# A nanobody at the histidine face of a PTS EIIA domain

A histidine sits in the middle of this binding site, with a tyrosine-bearing loop on one side and a helix studded with leucine and valine on the other. The target is a PTS EIIA type-2 domain-containing protein from Lacticaseibacillus, and the binder is a nanobody. The structures and binding effects described here, however plausible, are computed predictions rather than measurements.

Target sequence: MLATYTNLNAISTNQDYSTASTALHAAGTLLERGGFSNPAYTDAILDNYQHNGAYFVIAPGIALPHARPIGVLKSGISILTLKTPLDFGNTANGPADLIVALAATGNNDHLALLSQLVTTLSDRWRYQQLVAAESAAALYQLLE

Starting nanobody: EVQLVESGGGLVQAGGSLRLSCVASGITESLPLMAWYRQPPGNERDWVATIFLGFISYADSVKGRFTVSRDNAKNTLYLQMNSLEPEDTATYYCWDAIEDIWGQGTLVTVSS

Predicted complex (target, then binder):
């Protein structure tokens, strides 16, 4: 279950950001608060966005920011939902309001995390439930 | 260490088709997050497509003409390019977005 890869400190709901970079910084900081990474990884996520663009907007509404595992302490995710969908620059999928930042150690144990993430995010009903959650606790219960 | 090698590029006439391959070596499991980029002559590298396990996304400029697929048994990512146009001329690169590893590229030239 995805709940084993996150915690309440790594989840923030119903936020607003004016720029993609500020949202990505917030998503990375949530990984730090959850114990999955240190600030070097947040910097790496932002650097990856600047160099490679918004390839990580994987479906309408959903962004999966990540970087190579500089500053990753253990595999896990942060989850950030936005009141207003934010444009990262992916015209094919449009703006995103569910930001799931991925910290992966580069070992095979991250594959279980990625498999469960794909299963959850492929279901548009589950996506709608996640973005509608009113609190971190409510969102966390949806991942159990 | 993961290594990526692209192949299948070449010269093709407008309206033609070409299939690119990206073979991964030095891996123990499938590569879950891969992408195709292209760099037109004298221009910056552009995103073409992303594959994240079951999710596939395409840039608007190639949607409907290009198809990404993979063969996990061969650790190979494919880019099927149909209805090619001269503006598709570029060096095509595959990228392992998790390990941040790029292939060396394969040149596609589309003549009018």
């Amino acid at each position: 279950m995805l709940a084993t890869y996150t915690n309440l400190n790594a989840i923030s709901t119903n936020q607003d950001y004016s720029t993609a970079s500020t949202a990505l910084h917030a998503a990375g900081t949530l990984l730090e608060r959850g114990g999955f990474s240190n600030p070097a990884y947040t910097d790496a996520i932002l650097d990856n966005y600047q160099h490679n663009g918004a390839y990580f907007v994987i479906a309408p509404g959903i962004a999966l920011p990540h970087a190579r595992p500089i500053g990753v302490l253990k595999s896990g995710i942060s989850i950030l939902t936005l009141k207003t969908p934010l444009d990262f620059g992916n015209t094919a999928n449009g703006p995103a309001d569910l930001i799931v930042a991925l910290a992966a150690t580069g070992n095979n144990d991250h594959l279980a995390l990625l498999s469960q993430l794909v299963t959850t995010l492929s279901d548009r009903w589950r996506y709608q439930q996640l973005v509608a959650a009113e609190s971190a606790a409510a969102l966390y219960q949806l991942l159990e | 260490e993961v290594q990526l090698v692209e192949s299948g590029g070449g010269l093709v006439q407008a309206g033609g088709s070409l299939r690119l391959s990206c073979v991964a070596s030095g891996i123990t499991e499938s590569l879950p997050l891969m992408a195709w980029y292209r760099q037109p002559p004298g221009n910056e590298r552009d995103w073409v497509a992303t594959i994240f396990l079951g999710f596939i996304s395409y840039a608007d400029s190639v949607k409907g003409r290009f198809t990404v697929s993979r063969d996990n048994a061969k650790n190979t990512l494919y880019l099927q390019m149909n209805s090619l146009e001269p503006e598709d001329t570029a060096t095509y690169y595959c990228w392992d977005a998790i390990e941040d590893i790029w292939g060396q590229g394969t040149l596609v030239t589309v003549s009018s």

Residues are numbered sequentially along each chain, not by an antibody scheme. The histidine is the target's His66, the loop carries its Tyr55 and Ile58, and the helix presents its Leu111, Leu114 and Val118. Each edit changes the binder, and each trial builds on the running best.

## CDR2 against the helix

The first trial is p.Phe55Ile. The binder's Phe55, in CDR2, spreads across the target's Ile58, Ala59, Val118, Leu121 and Ser122. With this edit, the binder is predicted to bind more strongly. The isoleucine touches only Ile58 and Val118 of that set, so the breadth of contact does not explain the gain. A compact, branched side chain may simply sit more comfortably here. The edit carries forward.

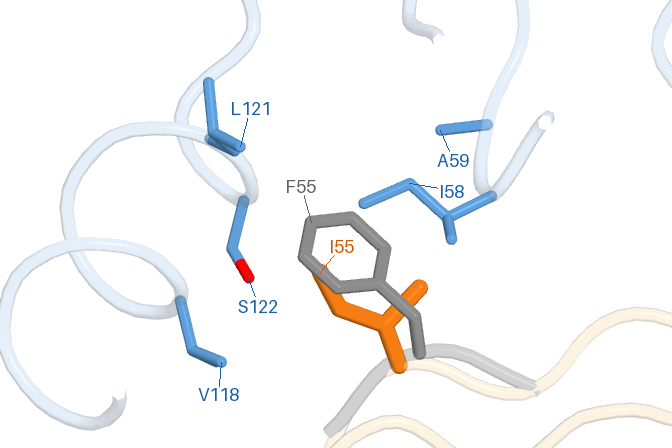
The p.Phe55Ile edit beside target Ile58, Val118, Leu121 and Ser122, with the old side chain gray, the new one orange and target residues blue. Only one of the repeated predictions is pictured each time, with dashes for its possible hydrogen bonds; the discussion ignores those that don't recur across predictions.

## The floor around the histidine

Next comes p.Leu33Asn, at a CDR1 leucine that rests against the target's His66. In the model, this variant engages the target far less strongly than the running best. The asparagine hydrogen-bonds to His66, but binder Thr28 and Thr50 lose their hydrogen bonds to target Asn108 and the Tyr55 backbone. A small polar group is probably poor compensation for hydrophobic packing in this spot.

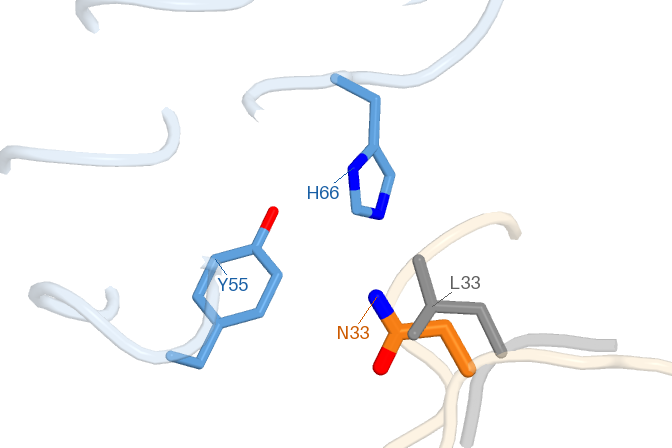
The p.Leu33Asn edit with target Tyr55 and His66.

In p.Glu29Asp + p.Phe52Asn + p.Ala97Asn, all three CDRs change. Binder Glu29 lies against target Asn108 and Leu111, Phe52 nestles among Ile58, Leu64, Leu114, Leu117 and Val118, and Ala97 touches Tyr55. This variant is expected to bind much less tightly. Asp29 finds no steady partner, while Asn52 hydrogen-bonds to the target's Ile58 backbone and Asn97 to its Tyr55 backbone and His66. Vacating the hydrophobic pocket around binder position 52 is a plausible cost, though the edits cannot be separated.

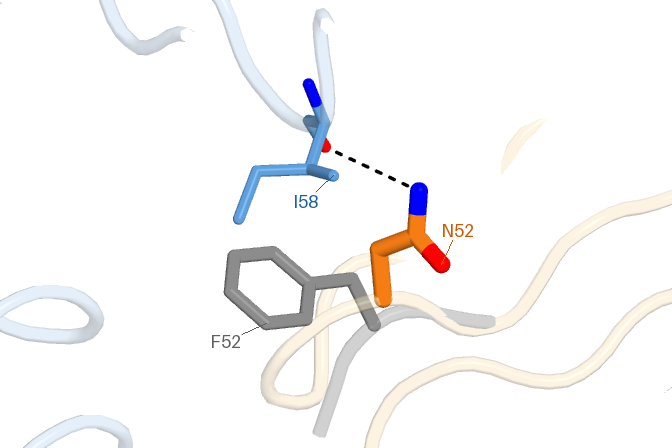
The p.Phe52Asn edit near target Ile58, with the old binder laid onto the new pose.

The trial p.Leu33Gly + p.Leu53Arg + p.Ser57Asn alters the leucine on target His66, the leucine on target Leu114 and Val118, and a serine that only grazes target Val57, Ile58 and Asn93. The predicted verdict is sharply reduced binding. The variant settles into no reliable pose, so its contacts cannot be read. Removing one hydrophobic side chain and putting a charge in place of another could both contribute.

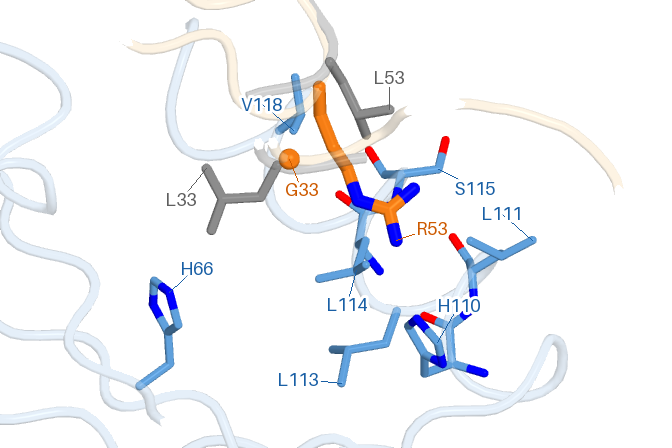
The p.Leu33Gly and p.Leu53Arg edits near target His66, Leu114 and Val118, with the variant laid onto the earlier design's pose.

With p.Leu33Trp + p.Ser57Asn + p.Ala97Ser, the residues replaced are again the leucine on target His66 and the lightly engaged serine, plus the alanine on target Tyr55. Edited this way, the binder is predicted to bind more strongly. Trp33 reaches the target's Tyr55, Phe56, Ile58, Leu64 and His66. Asn57 hydrogen-bonds to the target's Ile58 backbone and Asn93, and Ser97 stays on Tyr55 while hydrogen-bonding to His66. A filled hydrophobic hollow with polar contacts alongside is a likely explanation, but no single edit can claim the credit. All three join the running best.

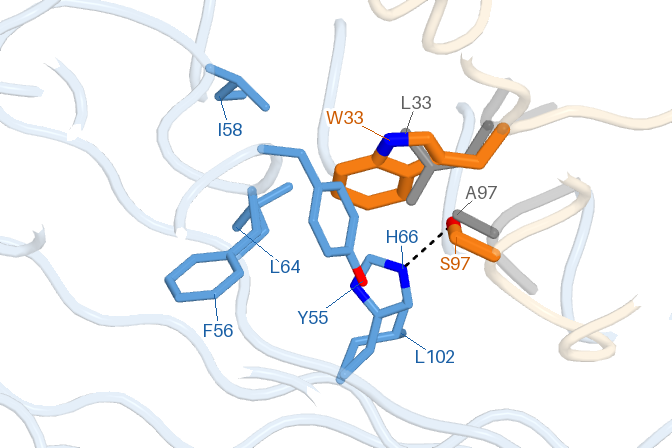
The p.Leu33Trp and p.Ala97Ser edits among target Tyr55, Phe56, Ile58, Leu64 and His66.

## Along the tyrosine loop

Three leucines arrive in p.Ile55Leu + p.Trp95Leu + p.Ile98Leu. Binder Ile55 now leans on target Val118, Trp95 in CDR3 covers target Asn52 and Tyr55, and Ile98 skims the region around His66. The modelled variant holds the target far more weakly than the running best. Leu98 packs against His66, but Leu55 hardly reaches the target, Leu95 has no lasting contact, and binder Ser97 loses its hold on His66. Leucine may be too small to replace the tryptophan's broad face, although the other edits could share the blame.

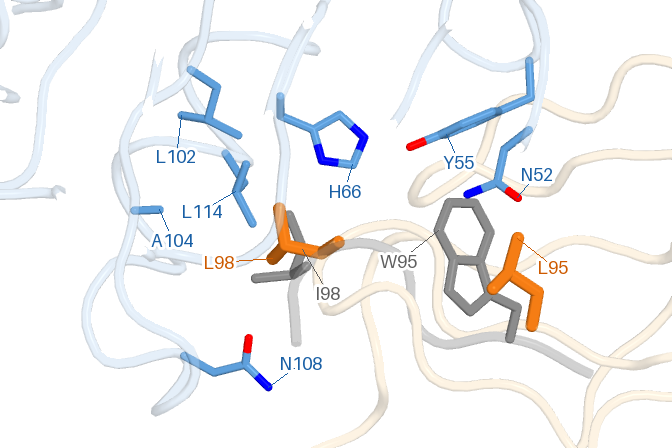
The p.Trp95Leu and p.Ile98Leu edits with target Asn52, Tyr55, His66 and Leu102.

The edit p.Asn57Trp replaces the CDR2 asparagine that hydrogen-bonds to the target's Ile58 backbone and Asn93. On its own, it is predicted to loosen binding greatly. The tryptophan lies against target Ile58 and bonds to the Val57 backbone, but the original hydrogen bonds disappear, as does binder Ile55's contact with Val118. The large ring probably nudges CDR2 out of place.

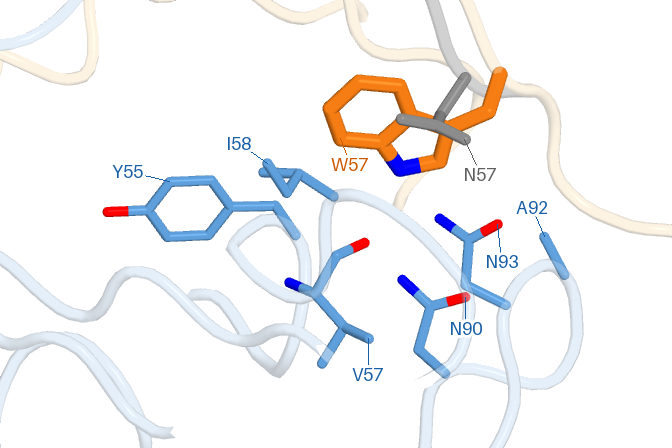
The p.Asn57Trp edit beside target Val57, Ile58 and Asn93.

Next door, p.Tyr58Pro changes a binder tyrosine that merely brushes the target's Ala92. The computed verdict is much weaker binding. Proline brushes Ala92 just as lightly, so direct contacts do not account for the drop. With its constrained backbone and no amide hydrogen, proline may distort the strand that positions binder Asn57.

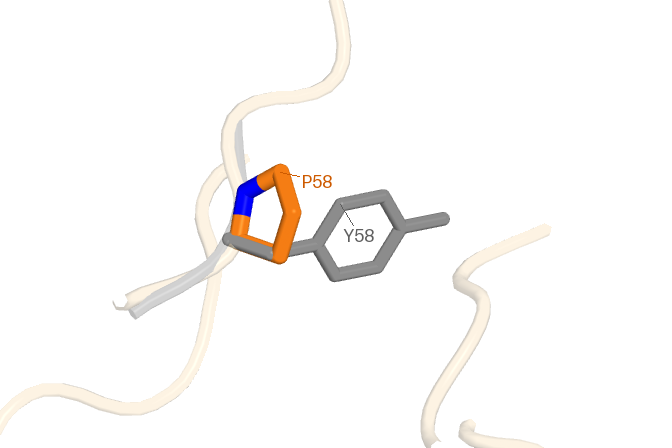
The p.Tyr58Pro edit, with no target residue close enough to be drawn.

## The helix face and its neighboring hollow

In CDR1, p.Pro32Val swaps a proline that sits on the target's Leu111 and Leu114. With this edit, the binder is expected to bind less strongly. Valine keeps Leu111 but loses Leu114, and a new hydrogen bond from binder Glu29 to target His110 does not make up the difference. Proline's ring may both fit the helix and steady the loop.

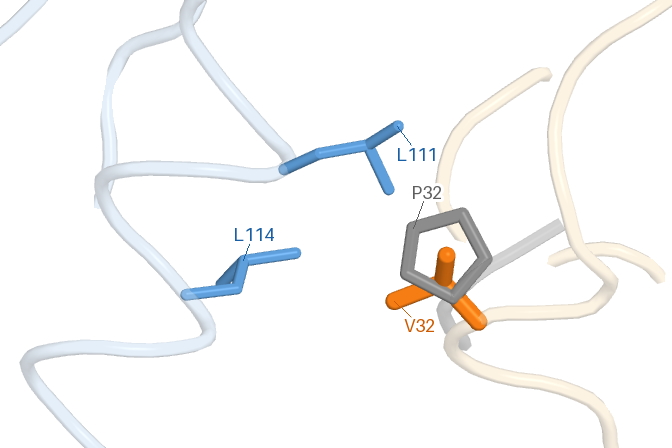
The p.Pro32Val edit against target Leu111 and Leu114.

The edit p.Leu53Tyr enlarges the CDR2 residue lying on target Leu114 and Val118. In the prediction, the variant engages the target about as strongly as the running best. Tyrosine keeps both contacts, adds target Ser115 and hydrogen-bonds to the Leu111 backbone. There seems to be room for a ring but little reward for it, and Leu53 stays.

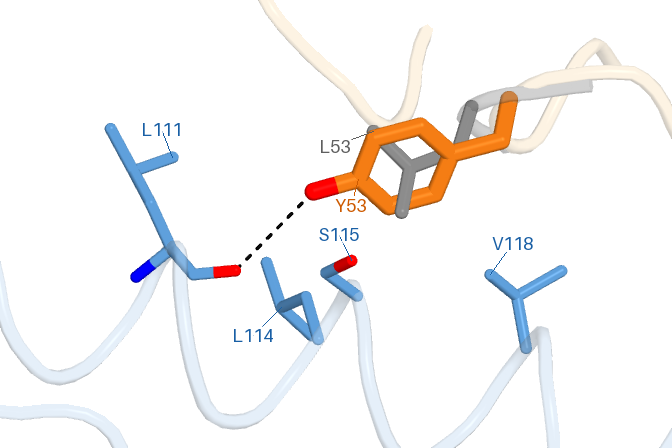
The p.Leu53Tyr edit along target Leu111, Leu114, Ser115 and Val118.

With p.Trp33Tyr, one aromatic replaces another at the position spanning the target's Tyr55, Phe56, Ile58, Leu64 and His66. Taken alone, this edit is predicted to make binding far less tight. Tyrosine gains a hydrogen bond to the target's Tyr55 backbone but no longer reaches Phe56 or Leu64. The hollow appears to suit tryptophan's wider, less polar double ring.

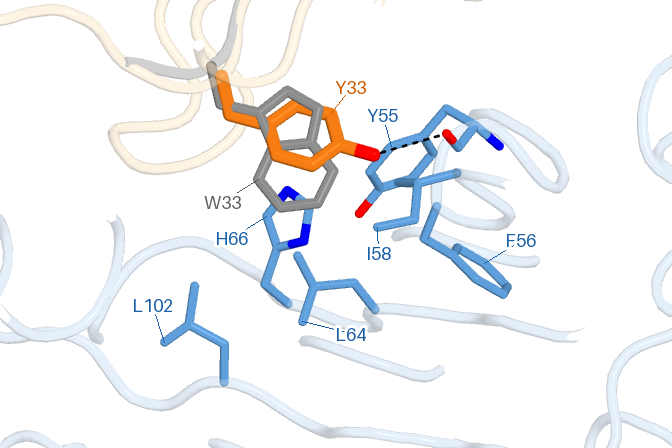
The p.Trp33Tyr edit among target Tyr55, Phe56, Ile58, Leu64 and His66.

Then p.Ile55Asn changes the binder isoleucine resting on target Val118. The modelled verdict is reduced binding. Asparagine is similar in size but makes only glancing contact with the valine. An amide is presumably a poor partner for that nonpolar surface.

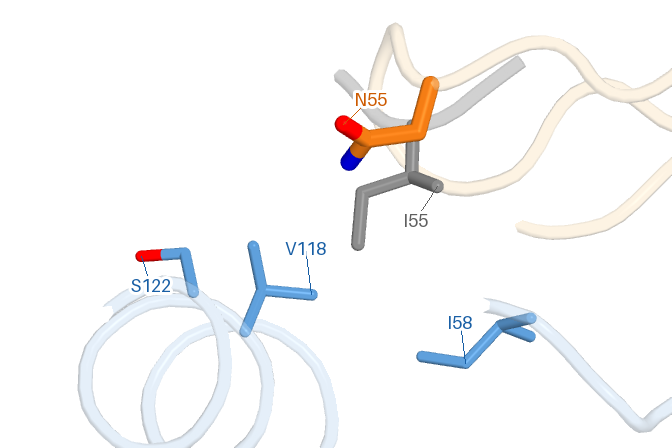
The p.Ile55Asn edit near target Ile58, Val118 and Ser122.

The trial p.Pro32Trp + p.Leu53Phe + p.Ile98Leu alters the proline on target Leu111 and Leu114, the leucine on Leu114 and Val118, and the loosely engaged CDR3 isoleucine near His66. So edited, the binder is predicted to bind less strongly. Phe53 covers more of the helix and Leu98 meets target His110 and Leu114, but Trp32 touches only Leu111, and binder Ile55 slips off Val118. The result echoes the earlier proline replacement, though it cannot be pinned on that position.

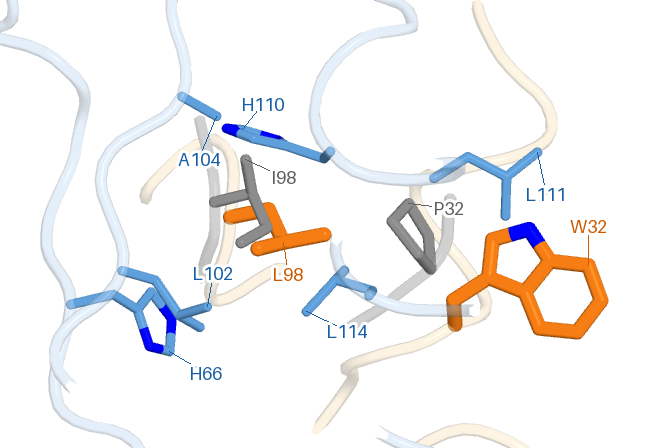
The p.Pro32Trp and p.Ile98Leu edits with target His66, His110, Leu111 and Leu114.

## The CDR3 rim

The edit p.Glu99Gln removes a charge from a binder residue that only skirts the target's Arg68 and Gly106. The variant's computed binding is about as strong as that of the running best. Glutamine remains at the fringe of Arg68, suggesting that the glutamate's charge contributes little. The edit is not kept.

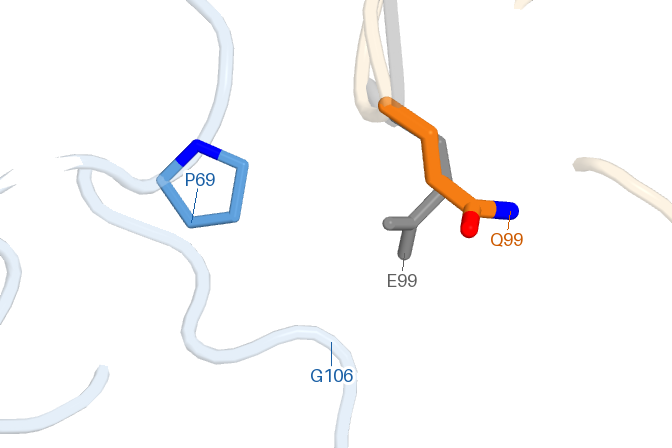
The p.Glu99Gln edit near target Pro69 and Gly106.

## The pocket between loop and helix

In p.Glu29Ala + p.Phe52Leu + p.Ser97Ala, three binder side chains shrink. Glu29 touches target Leu111, Phe52 sits among Ile58, Leu64, Leu114 and Val118, and Ser97 contacts Tyr55 and hydrogen-bonds to His66. The variant may well bind about as tightly as the running best, according to the model. Ala29 loses steady contact, but Leu52 keeps every partner except Leu64, and Ala97 stays on Tyr55 while bonding to His66 through its own backbone. Preserved hydrophobic packing probably explains the tolerance. The running best is unchanged.

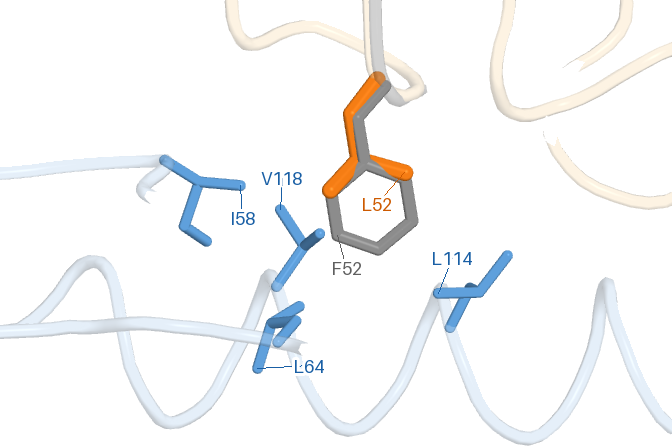
The p.Phe52Leu edit among target Ile58, Leu64, Leu114 and Val118.

The edit p.Phe52His puts a different ring into the same pocket of target Ile58, Leu64, Leu114 and Val118. The predicted verdict is greatly reduced binding. Histidine touches the target's Tyr55 and Ile58 but abandons the helix, as does binder Pro32. Given the leucine and asparagine variants, nonpolar character seems to matter more here than having a ring.

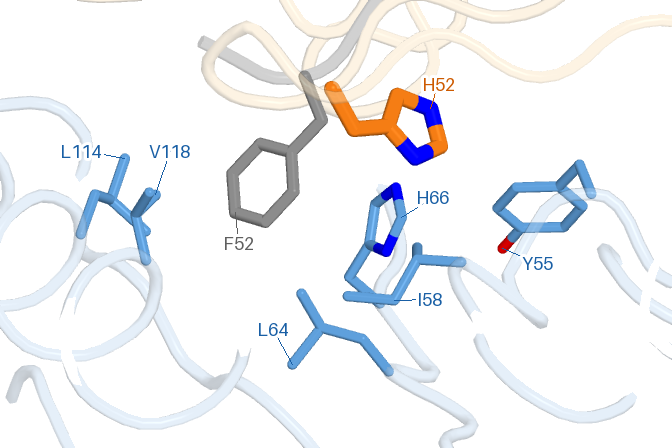
The p.Phe52His edit with target Tyr55, Ile58, Leu64, Leu114 and Val118.

## What this surface asks of a binder

The best design overall carries p.Leu33Trp + p.Phe55Ile + p.Ser57Asn + p.Ala97Ser. It has a confidently modelled interface and is predicted to bind far better than the starting nanobody.

Final sequence: EVQLVESGGGLVQAGGSLRLSCVASGITESLPWMAWYRQPPGNERDWVATIFLGIINYADSVKGRFTVSRDNAKNTLYLQMNSLEPEDTATYYCWDSIEDIWGQGTLVTVSS

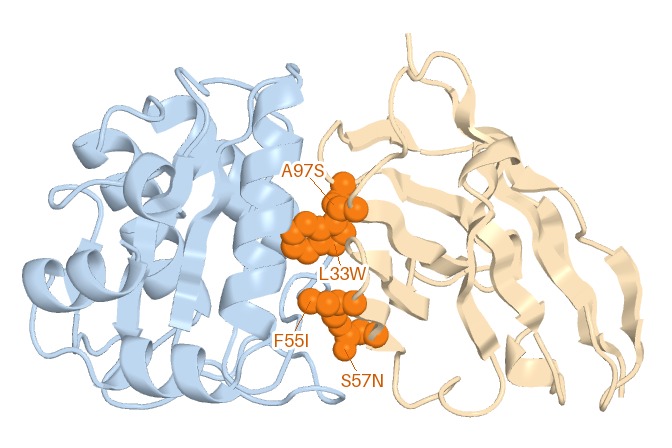
The final complex, with the target pale blue, the binder pale orange and the side chains that differ from the start shown as orange spheres.

The predictions favor a hydrophobic core with tryptophan at binder position 33, filling the hollow beside target His66, and a nonpolar residue at 52, bridging target Ile58 and the helix. Phenylalanine serves at 52, and leucine is tolerated in combination with other edits. Along the helix, they favor proline at binder position 32 and isoleucine at 55, while 53 accepts leucine or tyrosine.

Around that core, the favored design has Asn57 hydrogen-bonding to the target's Ile58 backbone and Asn93, a small residue at 97, and Trp95 over the target's Tyr55, though the evidence at 95 and 97 comes only from combined edits. Binder position 99 appears indifferent to losing its charge.

The predictions argue against small polar residues at binder positions 33, 52 and 55, tyrosine at 33, a bulky ring at 57 and proline at 58. On this target, they repeatedly favor well-fitted hydrophobic packing over a hydrogen bond gained at its expense.